# Side-chain requirements of a nanobody against an Hpt domain

The site posed a mixed chemical problem: its helices set charged and polar side chains beside hydrophobic ones, so a binder had to cover nonpolar surface without leaving buried charges unpaired. The target was an Hpt domain-containing protein from the Terrabacteria group. All structures and effects were obtained by computation, not by experiment.

Target: MIVLDELKVVDVSFALDLIGGNDQIYHKVVAVFLENQSHLIEEIEKKLEEDMDEVRILVHTCKGISKNLGSVQLYEVSRLFEDAIIKRNHDLISRYFKQFSSIFSQVLKELKIIQMQNN

Starting nanobody: DVQLVESGGGLVQPGGSLRLSCAYSGSTSNIYSIDWYRQAPGKERELVAGIDFNGSGYADSTNYADSVKGRFTISRDSAKNTVYLQMNSLKPEDTAVYYCNAINFNRYGAEEYWGQGTQVTVSS

In silico complex, binder last:
Amino acid sequence: MIVLDELKVVDVSFALDLIGGNDQIYHKVVAVFLENQSHLIEEIEKKLEEDMDEVRILVHTCKGISKNLGSVQLYEVSRLFEDAIIKRNHDLISRYFKQFSSIFSQVLKELKIIQMQNN
Amino acid sequence: DVQLVESGGGLVQPGGSLRLSCAYSGSTSNIYSIDWYRQAPGKERELVAGIDFNGSGYADSTNYADSVKGRFTISRDSAKNTVYLQMNSLKPEDTAVYYCNAINFNRYGAEEYWGQGTQVTVSS
Repeated sequence: MIVLDELKVVDVSFALDLIGGNDQIYHKVVAVFLENQSHLIEEIEKKLEEDMDEVRILVHTCKGISKNLGSVQLYEVSRLFEDAIIKRNHDLISRYFKQFSSIFSQVLKELKIIQMQNN
Repeated sequence: DVQLVESGGGLVQPGGSLRLSCAYSGSTSNIYSIDWYRQAPGKERELVAGIDFNGSGYADSTNYADSVKGRFTISRDSAKNTVYLQMNSLKPEDTAVYYCNAINFNRYGAEEYWGQGTQVTVSS
């Protein structure tokens, strides 16, 4: 079991600083993200061979949310992944999708812990 | 800061083998991944292989460029703070300067570090 102070990829205090310290606003941001983005990896997998422009948009959107969740690591890997997509660099796309998937999955786990401890 | 030192390059005949080493030191507890890149004269630097430093109890994840799959193997010896690139069945087109690259993530961003490179020459 991970307590909030031992989270690896989500920094709650960083996120709270961005939104003025309001815990209730932060937990709403977390809840909306979990509702809307939990299946992002599956959606990207479907589109990687079909529509790379759509993948870029999905990754760009994730990048835009990441700091508000408190995950600078997800932001940075999203940036690297988006850059590889823009350049159409197949080897780097494969490399960064693997890293993105790992970090994203860890973020989901940690946000679920945060949501549960809100009770 | 992280320091990276490559070694093990040299001249080898086609079909031969070399093992490159990337020794990492400094603030190494936050290294997320180490990758090998290469750059041939007149070409852009390209990814060769990468290894993610997965957590305790998990095997490291590896990734390879298509041009080297089945011939090159990336590995890590965490006790020696060294990442290896075993290069088999070498071809003239593998001739390049090989660099290791480390990515650390911190609260404020990503930090990226490069070694100085080691020359690999595949020639008869």

Residues were numbered sequentially along each chain, not by an antibody scheme. Each variant was built on and compared with the incumbent, the best design to that point. All mutations were in the binder.

## Asn106Leu

Asn106, in CDR3, only grazed target Val72. The Asn106Leu form was predicted to grip the target about as tightly, and was not retained. Leucine remained peripheral, which probably limited its effect. Elsewhere, binder Tyr37 gained contact with target Leu92, while binder Arg107 lost a hydrogen bond to target Ser13.

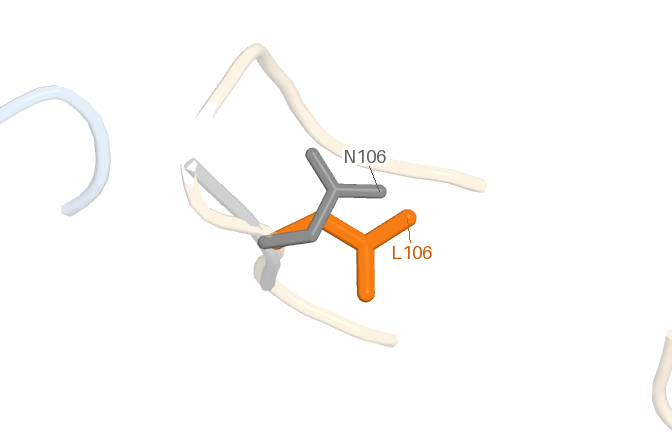
Asn106Leu, with no target residue near enough to draw; close-ups show old side chains in gray, new ones in orange and target residues in blue. Each close-up shows one of several predicted models, with close polar atoms joined by dashes; the text follows the consensus of the predictions, so the two can differ.

## Phe105Thr/Arg107Gly

In CDR3, Phe105 lay against target Gln73, Glu76 and Ile103, while Arg107 paired with target Asp11 and contacted Ser13 and Phe14. The mutations pushed predicted binding sharply downward and were discarded. No reliable pose emerged. Losing both a broad ring and a charged arm plausibly unanchored the loop, though their effects were not separated.

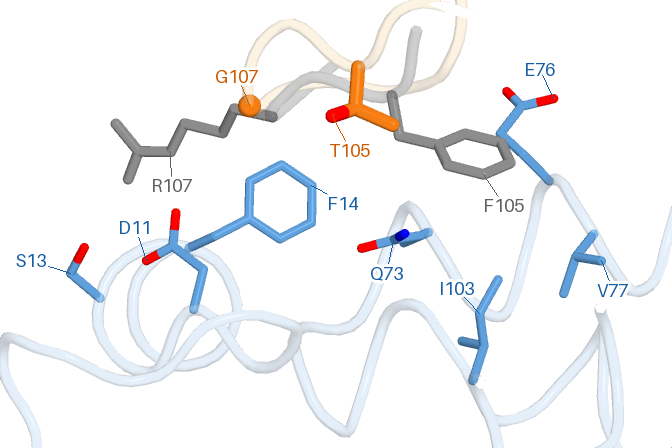
Phe105Thr/Arg107Gly overlaid on the earlier pose, with target Asp11, Phe14, Gln73, Glu76 and Ile103.

## Ala110Leu

Ala110, in CDR3, rested on target Glu76. For Ala110Leu, binding was expected to rise, and the variant became the incumbent. Leucine kept the same partner, probably covering more of the glutamate's nonpolar stem than a methyl group could.

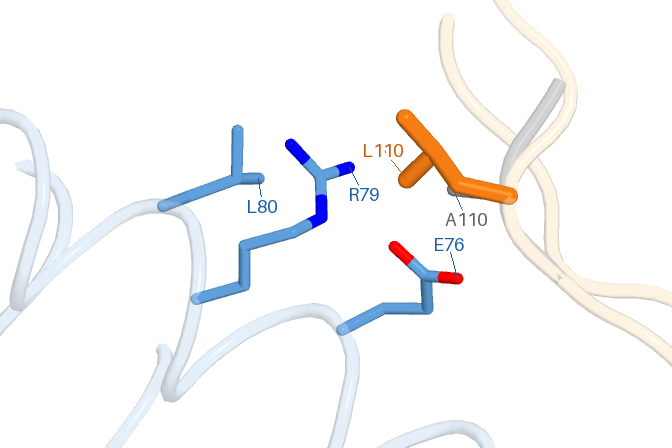
Ala110Leu with target Glu76, Arg79 and Leu80.

## Asn106Leu with Leu110 present

Asn106 still brushed target Val72. This time Asn106Leu gave a better predicted binder and was carried forward. Leucine lightly touched target Val72 and Gln73, too little to explain the gain. Given its earlier neutrality, the benefit may have depended on Leu110.

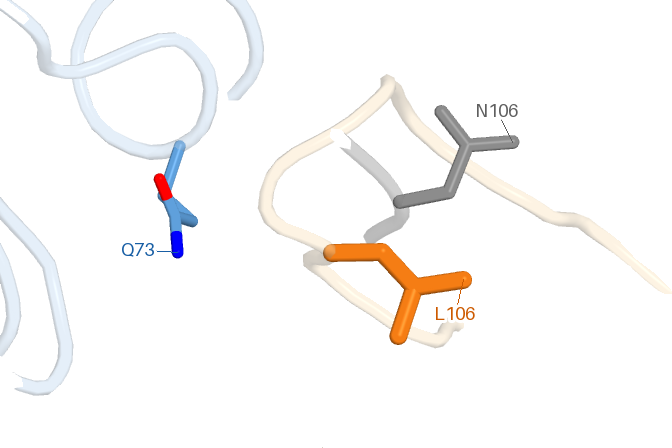
Asn106Leu with target Gln73.

## Ile103Val/Gly109Ser

In CDR3, Ile103 skimmed target Leu80, and Gly109 skimmed target Val72 and Glu76. The double mutant was predicted to grip less tightly and was dropped. Valine made no stable contact, and serine grazed only Val72. Binder Arg107 and Tyr108 gained packing on target Asp11 and Phe14, respectively, but binder Tyr32 lost its hydrogen bond to target Ser102, and binder Asn63 its contact with target Lys98. Either the shorter side chain or a stiffer loop could have been responsible.

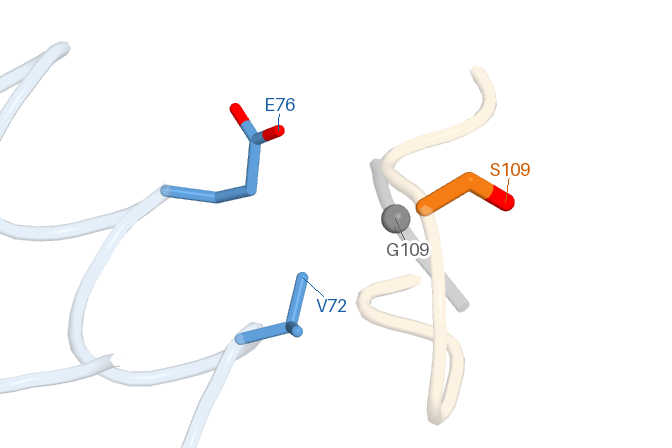
Gly109Ser with target Val72 and Glu76.

## Ile103Leu

The binder's Ile103 lay just within reach of target Leu80. Ile103Leu left predicted binding essentially where it was, and the incumbent stood. Leucine touched target Leu80, Tyr96 and Gln99, all lightly, suggesting that either isomer filled this space adequately.

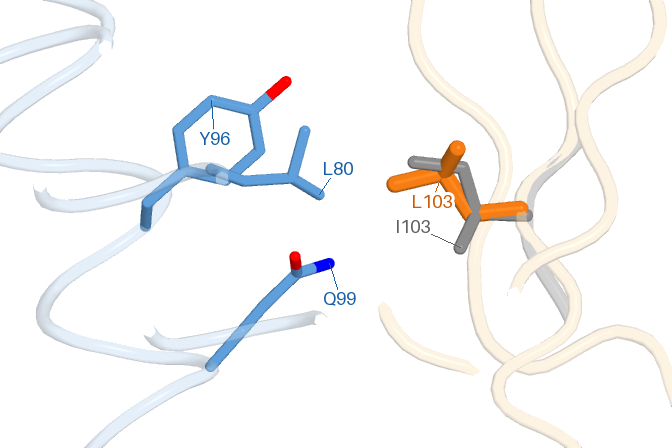
Ile103Leu with target Leu80, Tyr96 and Gln99.

## Tyr32Leu/Leu106Gly

Tyr32, in CDR1, lay against target Gln99 and Ile103 and hydrogen-bonded to Ser102. Leu106 grazed target Val72 and Gln73. For this pair, binding was expected to fall steeply, and neither mutation was kept. The complex could not be modelled with confidence. Loss of the tyrosine's ring and hydroxyl was a plausible cause, but glycine may also have loosened CDR3.

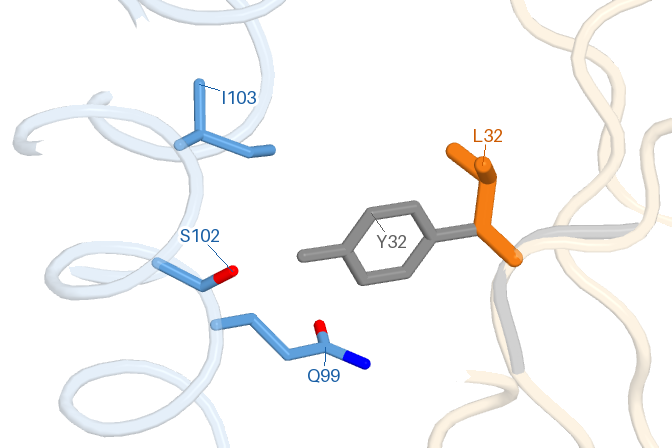
Tyr32Leu overlaid on the earlier pose, with target Gln99, Ser102 and Ile103.

## Tyr32Met/Leu110His

Tyr32 spanned target Gln99, Ser102 and Ile103, while Leu110 now covered target Glu76 and Leu80. The result was a far worse predicted binder, which was set aside. Methionine found no steady partner, and histidine traded leucine's packing for a hydrogen bond to Glu76. Binder Arg107 and Tyr108 made new contacts with target Asp11, but these apparently could not offset the packing lost at both mutated positions.

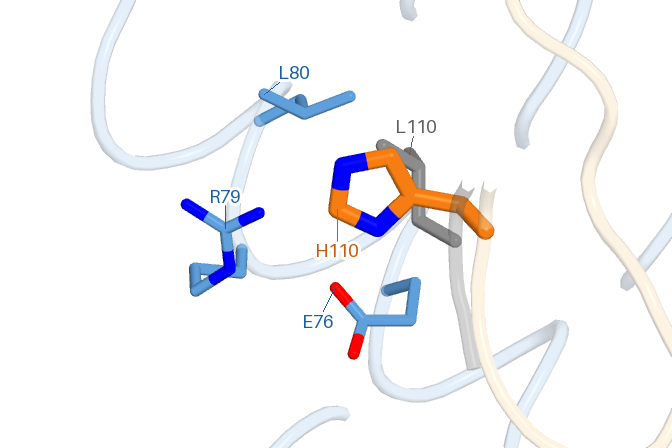
Leu110His with target Glu76, Arg79 and Leu80.

## Gly50Met

Gly50, in CDR2, made marginal contact with target Arg95. The Gly50Met form was predicted to grip far less tightly and was not adopted. Methionine pressed against Arg95, and binder Asp52 gained a salt bridge to target Lys98. However, binder Tyr32 lost target Ser102 and Ile103, and binder Ser33 lost its hydrogen bond to target Gln99. The added bulk probably levered CDR1 away.

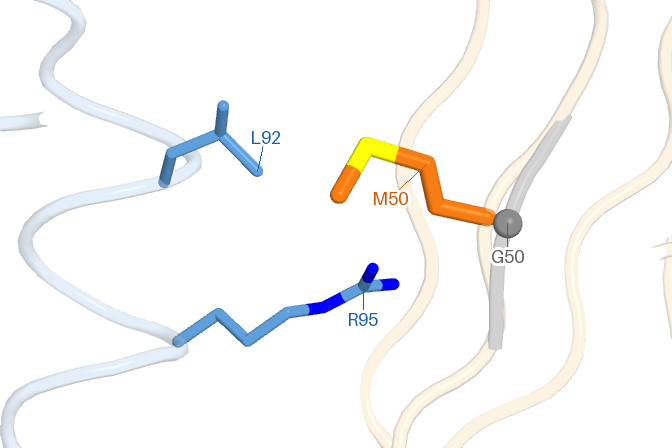
Gly50Met with target Leu92 and Arg95, the old binder overlaid on the new pose.

## Ile51Tyr/Phe105Tyr

Ile51, in CDR2, grazed target Arg95. Phe105 now covered target Gln73, Glu76, Val77, Leu80 and Ile103. Together the mutations pushed predicted binding upward, and both entered the incumbent. Tyr51 stayed marginal, whereas Tyr105 kept the ring's contacts and added packing and a hydrogen bond with target Gln99. Binder Asp60 also gained a backbone hydrogen bond with target Lys98. A hydroxyl-bearing ring seemed suited to this partly polar patch, although neither mutation was tested alone.

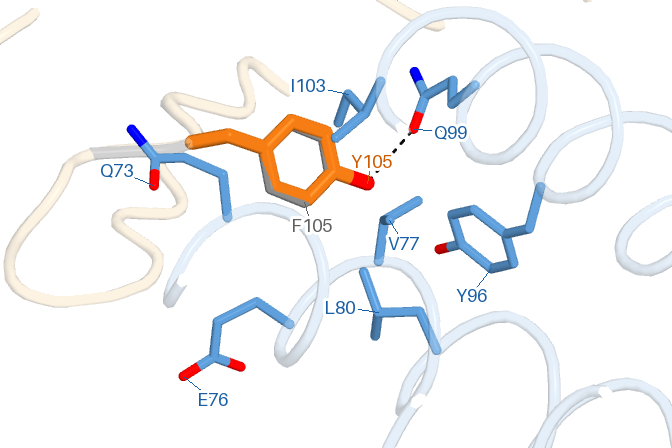
Phe105Tyr with target Gln73, Glu76, Val77, Leu80, Gln99 and Ile103.

## Tyr32Ala

Tyr32 retained its packing on target Gln99 and Ile103 and its hydrogen bond to Ser102. For Tyr32Ala, binding was expected to fall, so tyrosine stayed. Alanine made no lasting contact, and the bond between binder Asp60 and target Lys98 disappeared. This single change supported a role for the ring, its hydroxyl or both, consistent with the leucine and methionine variants.

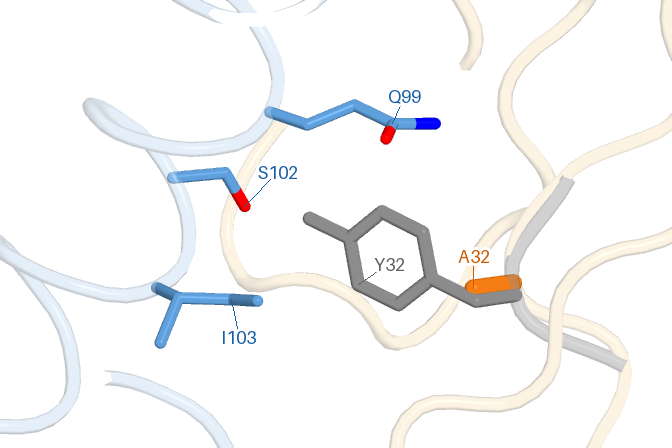
Tyr32Ala with target Gln99, Ser102 and Ile103.

## Gly50His

Gly50 sat at the edge of target Arg95. Gly50His yielded a much worse predicted binder and was discarded. No dependable pose was found. As with methionine, there was probably too little room for a large side chain.

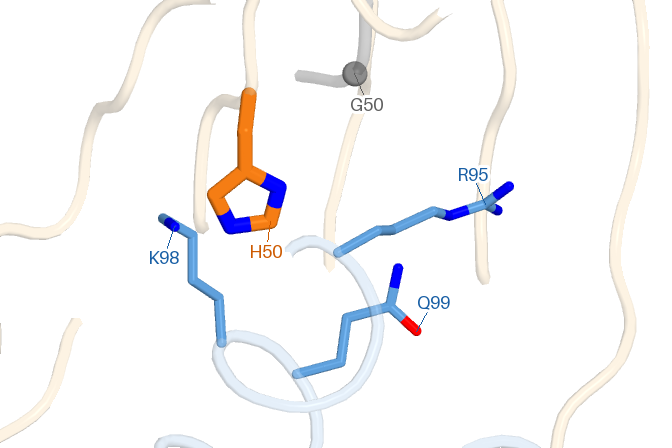
Gly50His with target Arg95, Lys98 and Gln99.

## Asp52Glu/Tyr105Phe

Asp52, in CDR2, formed a salt bridge with target Arg95 and a hydrogen bond with Gln99. Tyr105 also bonded to Gln99 while covering the patch around target Leu80. This form was predicted to grip far less tightly and was dropped. Its placement on the target was uncertain. Because earlier incumbents had accommodated Phe105, suspicion fell on the longer glutamate misplacing its charge, though that mutation was not isolated.

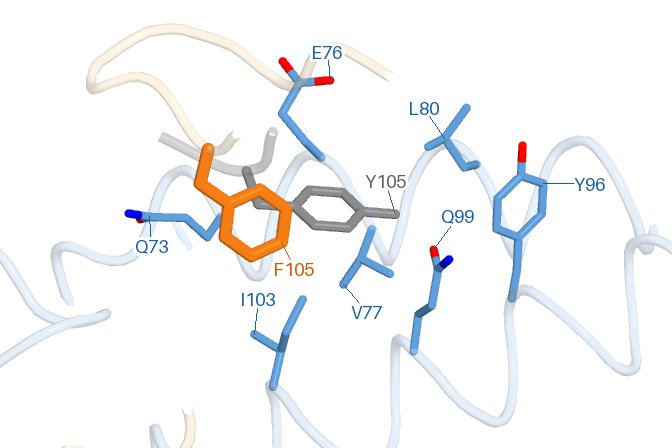
Tyr105Phe with target Gln73, Glu76, Val77, Leu80, Gln99 and Ile103.

## Arg107Lys

Arg107 formed a salt bridge with target Asp11. Arg107Lys barely moved predicted binding, and arginine was kept. Lysine only brushed target Leu7, Lys8, Asp11, Val72 and Gln73. The bridge therefore seemed to contribute little, as is common for ion pairs near solvent.

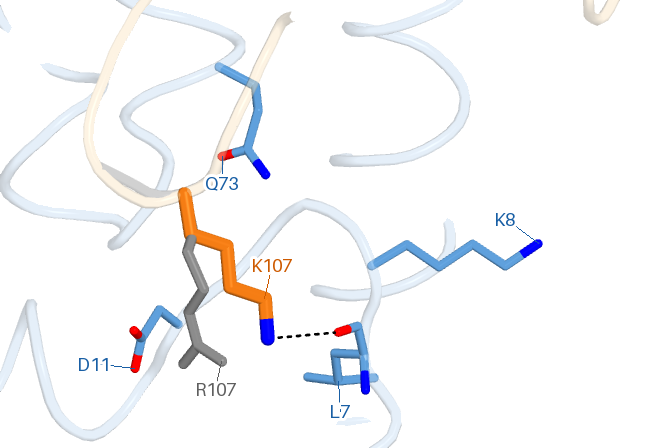
Arg107Lys with target Leu7, Lys8, Asp11 and Gln73.

## Asp35Gln

Asp35, in CDR1, lay against target Arg95 and formed a salt bridge with it. For Asp35Gln, binding was expected to drop sharply, and the incumbent stood. The pose shifted, and glutamine held no steady contact. Binder Tyr37 lost target Leu92, and binder Asp60 lost target Lys98. The short, charged side chain had probably helped to fix the binder's position.

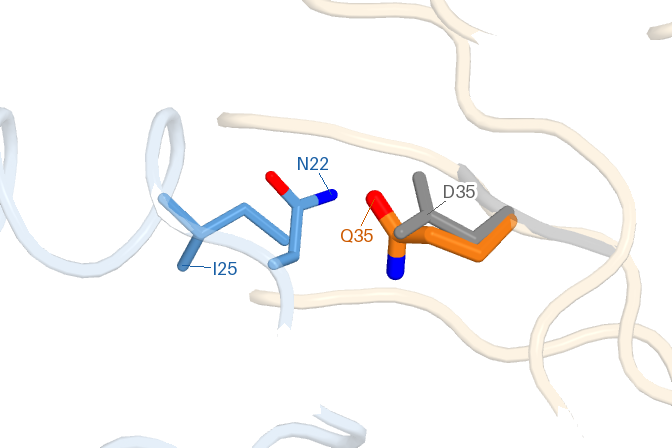
Asp35Gln with target Asn22 and Ile25, the old binder overlaid on the new pose.

## What the predictions favored

The best design carried Ile51Tyr/Phe105Tyr/Asn106Leu/Ala110Leu. Its interface was modelled with confidence, and its predicted binding far exceeded that of the starting nanobody.

Final design: DVQLVESGGGLVQPGGSLRLSCAYSGSTSNIYSIDWYRQAPGKERELVAGYDFNGSGYADSTNYADSVKGRFTISRDSAKNTVYLQMNSLKPEDTAVYYCNAINYLRYGLEEYWGQGTQVTVSS

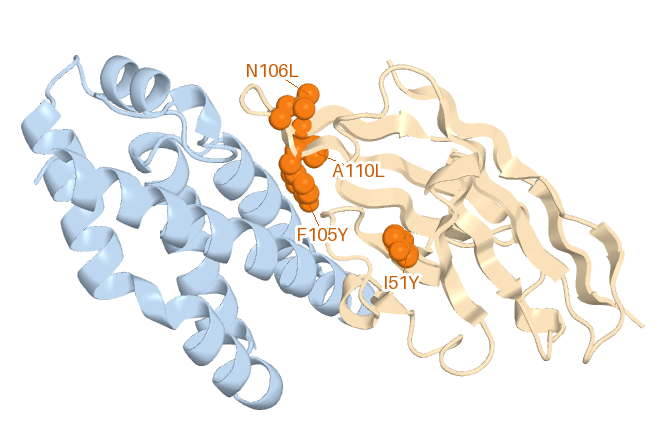
The final complex, with the target in pale blue, the binder in pale orange and side chains that differ from the start as orange spheres.

The predictions favored aspartates at binder positions 35 and 52 around target Arg95, with glycine at 50 leaving room. Framework residues Tyr37, Leu47, Asn63 and Ala65, never varied, covered the adjoining target surface from Asp91 to Lys98. Tyrosines at binder positions 32 and 105 combined packing around target Gln99 and Ile103 with hydrogen bonds to Ser102 and Gln99, respectively. Leucine suited binder position 110, over target Glu76 and Leu80, and helped at 106 once Leu110 was present. Binder position 103 tolerated leucine, and 107 tolerated lysine.

The predictions disfavored bulk at binder position 50, glutamine at 35 and loss of the tyrosine at 32. On evidence from double mutants alone, they also cautioned against a longer acid at 52, a nonaromatic residue at 105 and histidine at 110.